# Side-chain choices in a minibinder against DsrE

The target is the sulfur reduction protein DsrE from Streptomycetaceae.

Target sequence: MAGRSHVMVESQAVWGKPTAGEFLREALSLAEAGDRVILYLVEDGVFAACSDAIPELARLVELGSEVWADDLSLTHRALVAARVVPYVRVTGAAALDGAVRRADGRVVLH

Starting binder sequence: PLSKEELLKEIAKGIEEAKEKKLSEEEFDELLEKMYEKLKDLPKEEAINRVVEAFRKVDEPNEQASIFFLFLALKVNRENQ

Computed backbone of the complex, before any changes:
């Protein structure tokens, strides 16, 4: 059976909130179980897109899931595209719209 | 109190308004607050589900409607228990 697809939205910085790290590990657990996750980084969550020290993100993409970073949130924090790690896709609310419409699993926010 | 179906229709109308009208920043924020007021007393998970369900009912959302959906979902996520 094909796994389900989920959208998980992270709005908080991983370093400052222990529960943000837990949320990322939940995304990884779903991907390891064969589901597909789009992890959308928004607001302070986009700081994770600029760090290569978060193994959960790289592993998520290795498993065929995706990590997206909100372009407006990056711009508001003066985070230039060159600082975004290569396995993160910079996108915006319109792409999130498509992902939410296609999801047959969970749509959750942290 | 609104039924689930009535609430979905109300939130979808708010998202449709964000799709169909040119809104100033103030008008956008007022609409956002108006929609949030309908959701504020629901448990967080339930309120998020209603916002997602309502958004799925809106045909061909534009950029403003998609941003409105995102901001409403984030507000619920921050504020509801």
């Amino acid at each position: 059976m094909a796994g389900r697809s989920h959208v998980m939205v992270e709005s908080q910085a991983v370093w400052g909130k222990p529960t943000a790290g837990e949320f990322l590990r939940e995304a990884l657990s779903l991907a390891e179980a064969g589901d597909r996750v789009i992890l959308y980084l928004v607001e302070d969550g986009v700081f994770a897109a600029c760090s290569d020290a978060i193994p959960e993100l790289a592993r998520l993409v290795e498993l065929g899931s995706e990590v997206w970073a909100d372009d407006l949130s990056l711009t508001h924090r003066a985070l230039v595209a060159a600082r975004v790690v290569p396995y993160v896709r910079v996108t915006g609310a319109a792409a999130l719209d498509g992902a939410v419409r296609r999801a047959d699993g969970r749509v959750v926010l942290h | 109190p609104l039924s689930k179906e009535e609430l979905l229709k109300e939130i979808a109308k708010g998202i449709e308004e964000a799709k169909e009208k040119k809104l100033s920043e103030e008008e956008f924020d007022e609409l956002l607050e108006k929609m949030y007021e309908k959701l504020k007393d629901l448990p967080k998970e339930e309120a998020i589900n209603r916002v997602v369900e309502a958004f799925r009912k809106v045909d061909e959302p534009n950029e403003q409607a998609s941003i409105f959906f995102l901001f409403l979902a984030l507000k619920v996520n921050r504020e509801n228990q």

All structures and binding effects described here are computed, not measured.

(1) R56N shortens a residue in binder helix 3 that hydrogen-bonds to the backbone of target V100 and A103 and, through its own backbone, to target R101. Predicted affinity falls, and the mutant has no reliable placement on the target. In this parent, the arginine's bonds may help steady the helix.

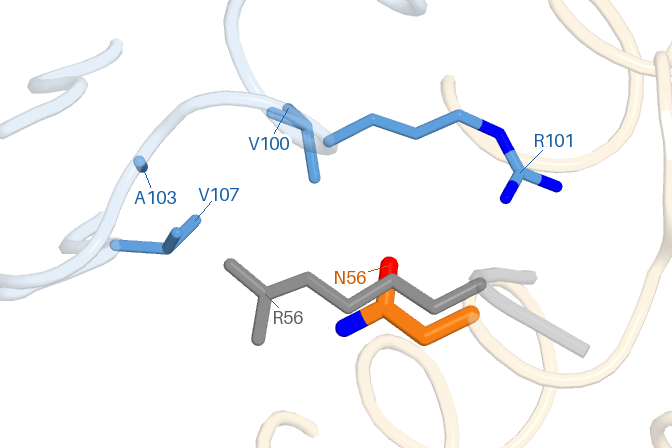
R56N near target V100, R101 and A103, with the old side chain gray, the new one orange and target residues blue. In every panel, a dashed line is a polar contact in that particular model; the discussion ignores those that don't recur across predictions.

(2) V52M replaces a helix 3 valine that rests against target V107. The mutant is predicted to bind far more weakly. No dependable complex emerges, perhaps because methionine is too long for the space.

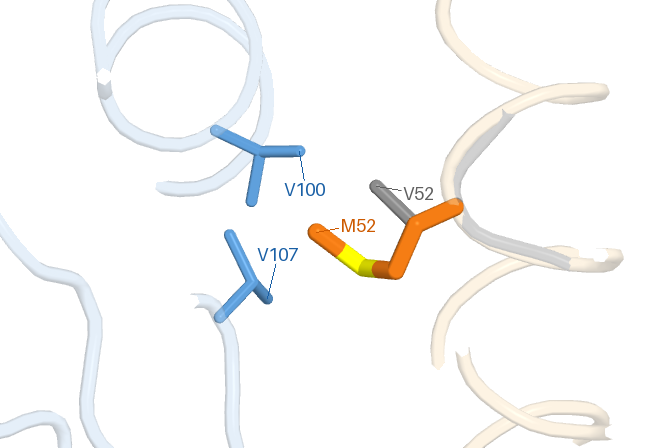
V52M overlaid on the parent's pose, beside target V100 and V107.

(3) V52L puts leucine at the same contact with target V107. The predicted effect is negative, and the binding geometry is uncertain. Leucine is still hydrophobic, so size or shape is the likely problem.

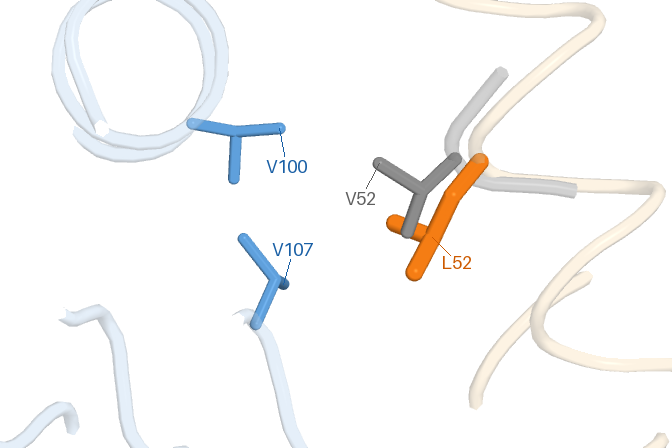
V52L with target V100 and V107.

(4) D59E/A73L/N77H changes a loop aspartate with no lasting target contact and two helix 4 residues that touch target L109. Predicted affinity rises sharply, and this mutant becomes the parent. E59 still has no steady partner, L73 meets target L109, and H77 spans target L109 and H110. Binder F55 and S66 gain packing against target R101 and D97, respectively, while binder L70 leaves target L96. Fuller coverage around target L109 may help, but this comparison cannot separate the mutations.

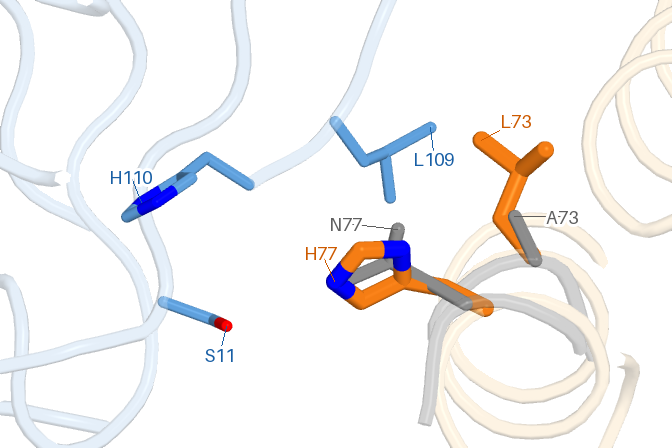
A73L and N77H with target S11, L109 and H110.

(5) H77W enlarges the ring lying against target L109 and H110. Predicted affinity falls steeply. Tryptophan touches both residues too, so the contacts do not explain the loss.

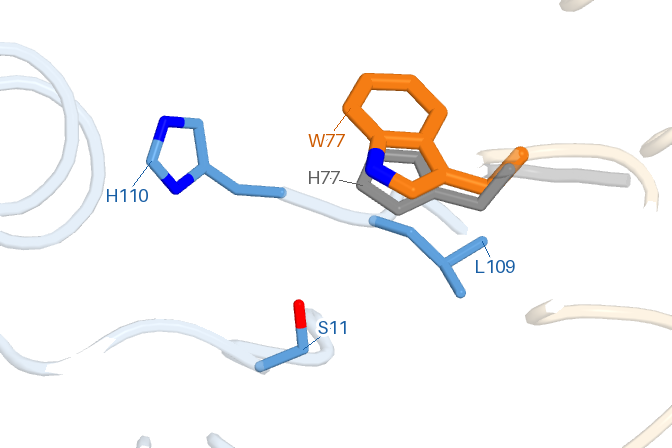
H77W beside target S11, L109 and H110.

(6) R78G removes the helix 4 side chain that forms a salt bridge with target E43. The predicted effect is strongly negative. Glycine makes no stable contact; losing the charge pair is the probable cause, and glycine may also loosen the helix.

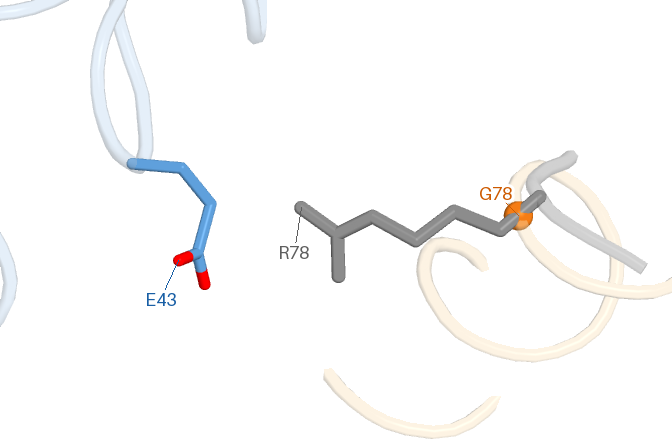
R78G with target E43.

(7) V52A trims the valine that meets target V107. This mutant is predicted to bind much more weakly. Alanine only grazes target V100, and binder R56 loses its hydrogen bond to target A103. Taken with the larger replacements, this suggests a space closely matched to valine.

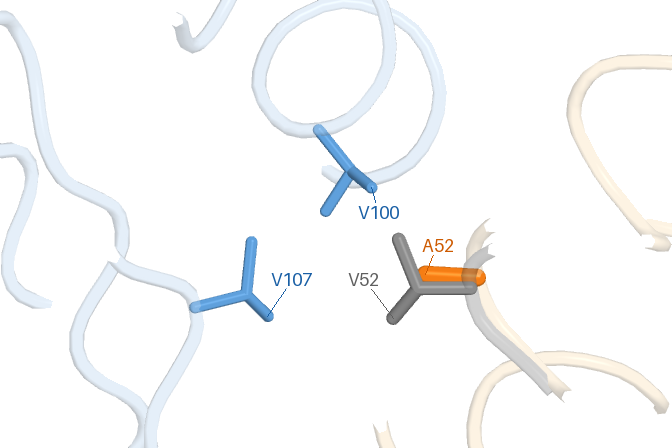
V52A near target V100 and V107.

(8) F69I exchanges a helix 4 aromatic ring, seated on target V100, for a smaller branched side chain. Predicted affinity falls. Isoleucine just brushes target D97, while binder V52 and F55 take up contact with target V100. Binder S66 trades target D97 for A94, and binder L73 loses target L109. The rearranged packing apparently cannot replace the ring.

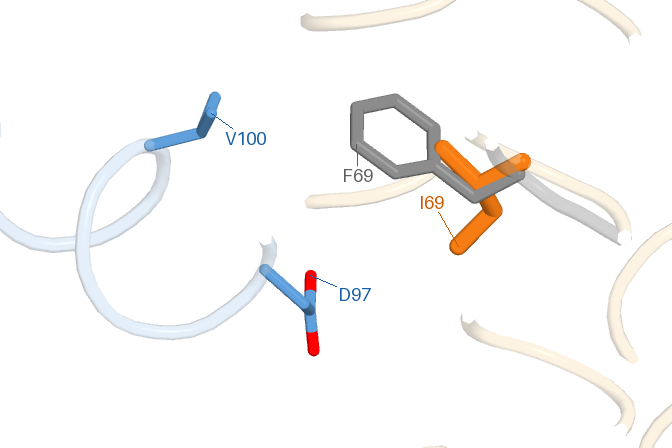
F69I with target D97 and V100.

(9) V52F/F55Y/H77A alters the valine on target V107, the helix 3 phenylalanine on target D97 and R101, and the histidine on target L109 and H110. Predicted affinity falls a long way, and no reliable bound arrangement is found. Crowding at position 52 and lost packing at 77 could both contribute.

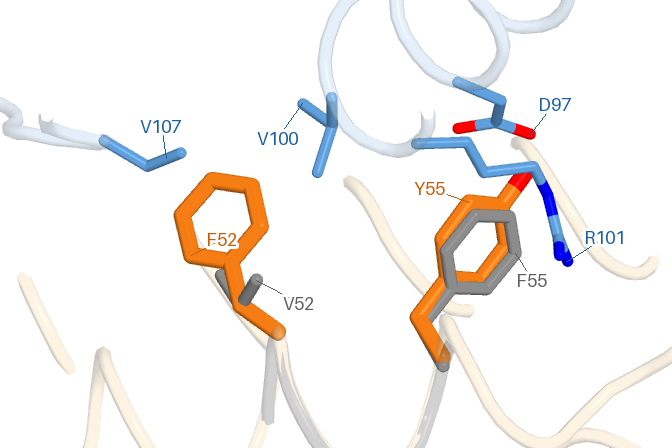
V52F and F55Y overlaid on the parent's pose, with target D97, V100, R101 and V107.

(10) L74T places a small polar residue where helix 4 leans on target V42 and E43. The mutant is predicted to bind more weakly. Threonine scarcely reaches target E43 and L109, although binder L70 picks up target A93. This site probably needs leucine's longer hydrophobic side chain.

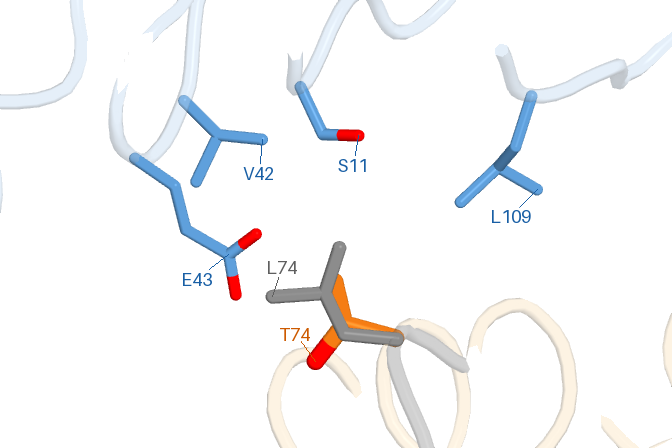
L74T among target V42, E43 and L109.

(11) R56N is now made in the D59E/A73L/N77H parent, where arginine still bonds to the backbone of target V100 and A103. Predicted affinity rises, and the mutation is kept. The N56 backbone bonds to target R101, which loses its contacts with binder F55 and P61. Binder P61 now meets target D97, binder I67 meets target L72, and binder E63 approaches the like-charged target D71. The binder seems to settle differently, perhaps because the altered helix 4 makes the arginine dispensable. A mutation's predicted effect can thus reverse with its background.

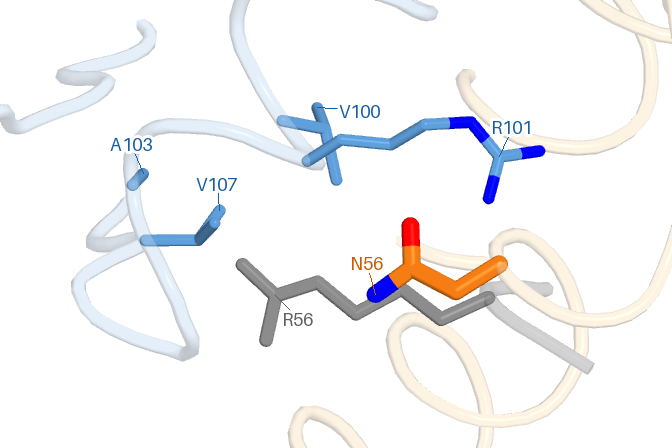
R56N with target V100, R101, A103 and V107.

(12) E63T/S66D/L74I changes three helix 4 residues. E63 lies by target G92 and D71 and bonds to the backbone of target A93 and A94; S66 touches those same alanines, and L74 touches target L109. The predicted effect is strongly negative, leaving the placement unresolved. Threonine may be too short for the backbone bonds, and aspartate may be repelled by target D97, but no mutation is tested alone.

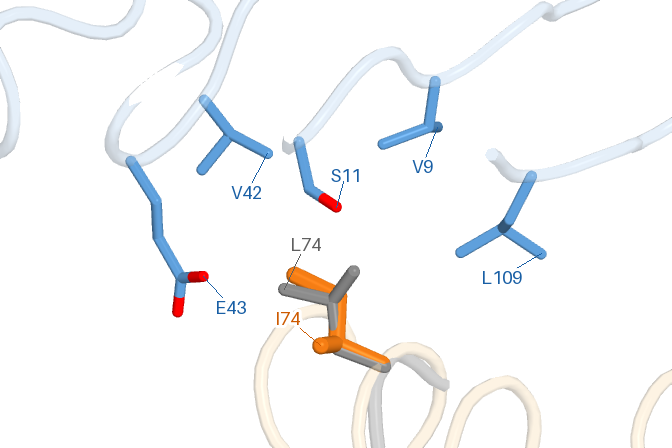
L74I overlaid on the parent's pose, near target V42, E43 and L109.

(13) H77N restores the starting residue where histidine contacts target L109 and H110. Predicted affinity falls sharply. Asparagine keeps only target L109. Binder P61 and I67 lose target D97 and L72, although binder S66, L70 and L74 gain contacts. This single reversion shows that histidine matters in this parent, plausibly because its ring reaches target H110.

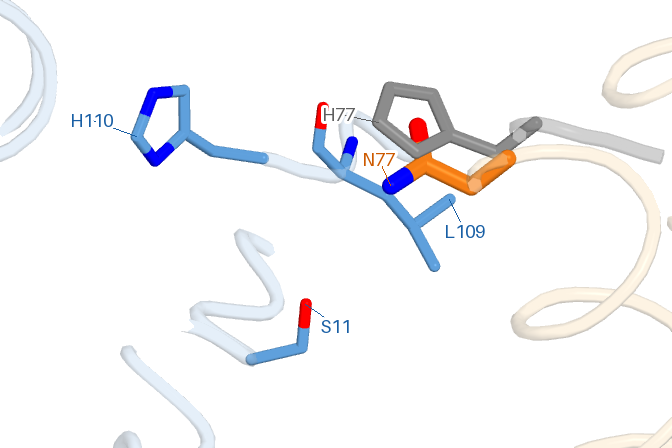
H77N with target S11, L109 and H110.

(14) F55Y/N56G/H77A changes the residues that touch target D97, bond to target R101 and cover target L109 and H110, respectively. The mutant is predicted to bind far more weakly, with no trustworthy pose. Losing the histidine is a likely contributor, and glycine may also destabilize helix 3.

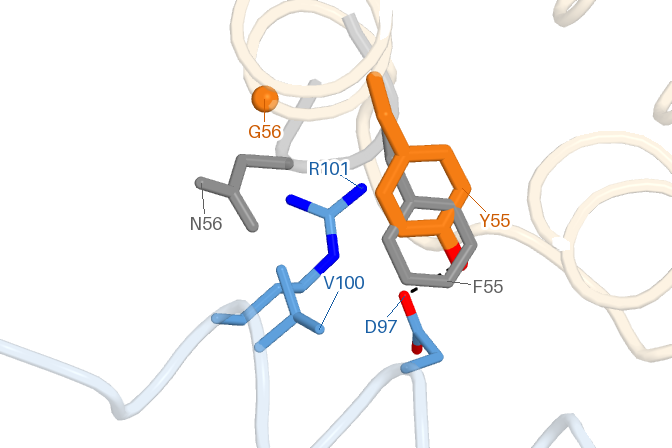
F55Y and N56G with target D97, V100 and R101.

(15) N56V replaces the asparagine whose backbone bonds to target R101. Predicted to bind more tightly, this mutant becomes the parent. Valine retains the bond, which needs no polar side chain, and binder V52 gains contact with target G105. A compact nonpolar residue may let helix 3 sit closer.

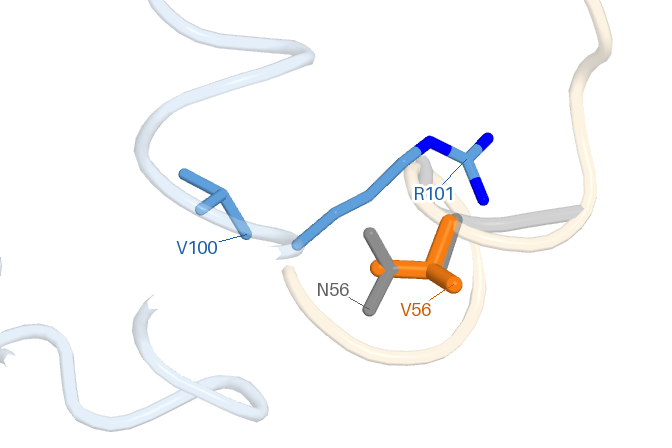
N56V beside target V100 and R101.

(16) N62F puts an aromatic ring at a loop position with no consistent target contact. Predicted affinity falls greatly, and the complex is poorly defined. The contacts offer no explanation, though asparagine may support the turn into helix 4.

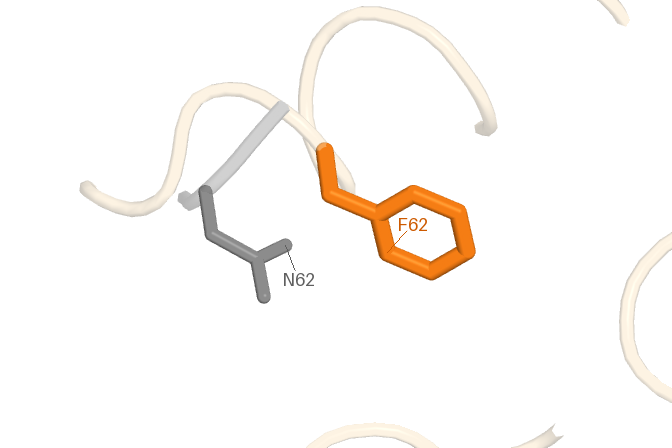
N62F overlaid on the parent's pose, with no target residue close enough to draw.

(17) F69L/L74D/R78Q replaces the ring on target V100, the leucine on target V42 and L109, and the arginine bonded to target S11 and E43. The predicted effect is large and negative. No convincing pose remains, possibly because a charge enters a hydrophobic patch while the ring and salt bridge disappear.

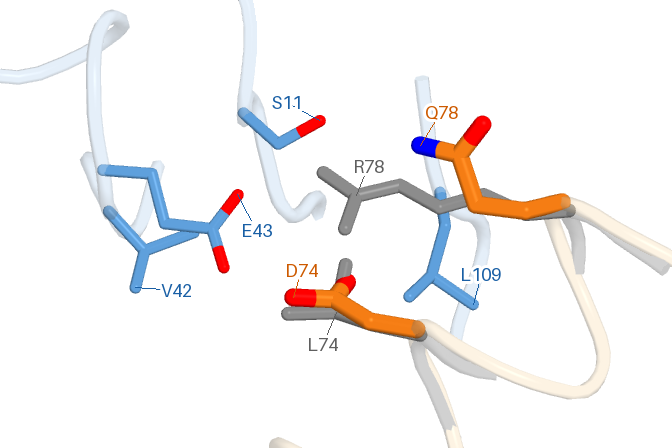
L74D and R78Q overlaid on the parent's pose, with target S11, V42, E43 and L109.

(18) V58Y/N62W/H77E changes a loop valine whose backbone bonds to target R101, the loop asparagine with no steady partner, and the histidine on target L109 and H110. The mutant is predicted to bind much more weakly and cannot be placed reliably. This fits the sensitivity of positions 62 and 77, but leaves the effect of V58Y unknown.

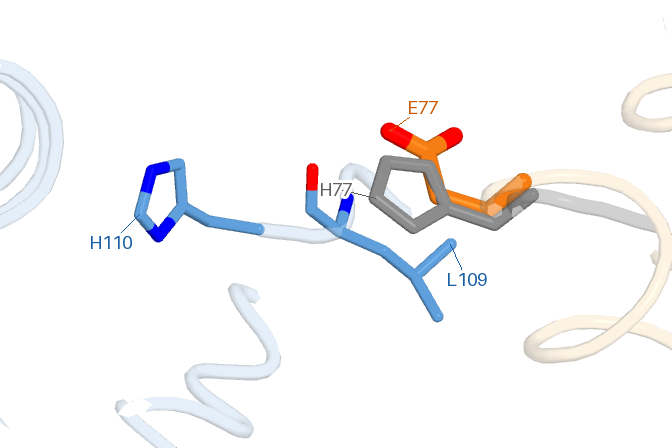
H77E overlaid on the parent's pose, beside target L109 and H110.

The best design is mutant 15, which carries R56V/D59E/A73L/N77H. It has a confidently modelled interface and is predicted to bind far more tightly than the start.

Final binder sequence: PLSKEELLKEIAKGIEEAKEKKLSEEEFDELLEKMYEKLKDLPKEEAINRVVEAFVKVEEPNEQASIFFLFLLLKVHRENQ

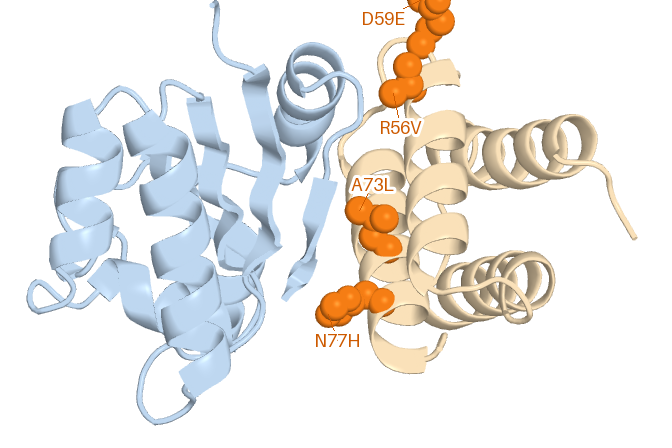
The final complex, with the target pale blue, the binder pale orange and side chains that differ from the start as orange spheres.

The predictions favor a binder that covers the target's hydrophobic V42, V100, V107 and L109 with closely fitted side chains. On binder helix 4, they favor phenylalanine at 69, leucine at 74, histidine at 77 reaching target L109 and H110, and arginine at 78 pairing with target E43. Binder L73 adds packing and E63 bonds to the target backbone, though neither is tested alone. On helix 3, valine suits position 52 against target V107. Valine is also preferred at 56 once D59E/A73L/N77H is present, with the binder backbone at 56 and 58 holding target R101.

The predictions disfavor larger or smaller residues at binder position 52, a small polar residue at 74, tryptophan or asparagine at 77, and loss of the ring at 69 or the arginine at 78. They also disfavor an aromatic residue at 62, even though that loop position has no steady contact with the target.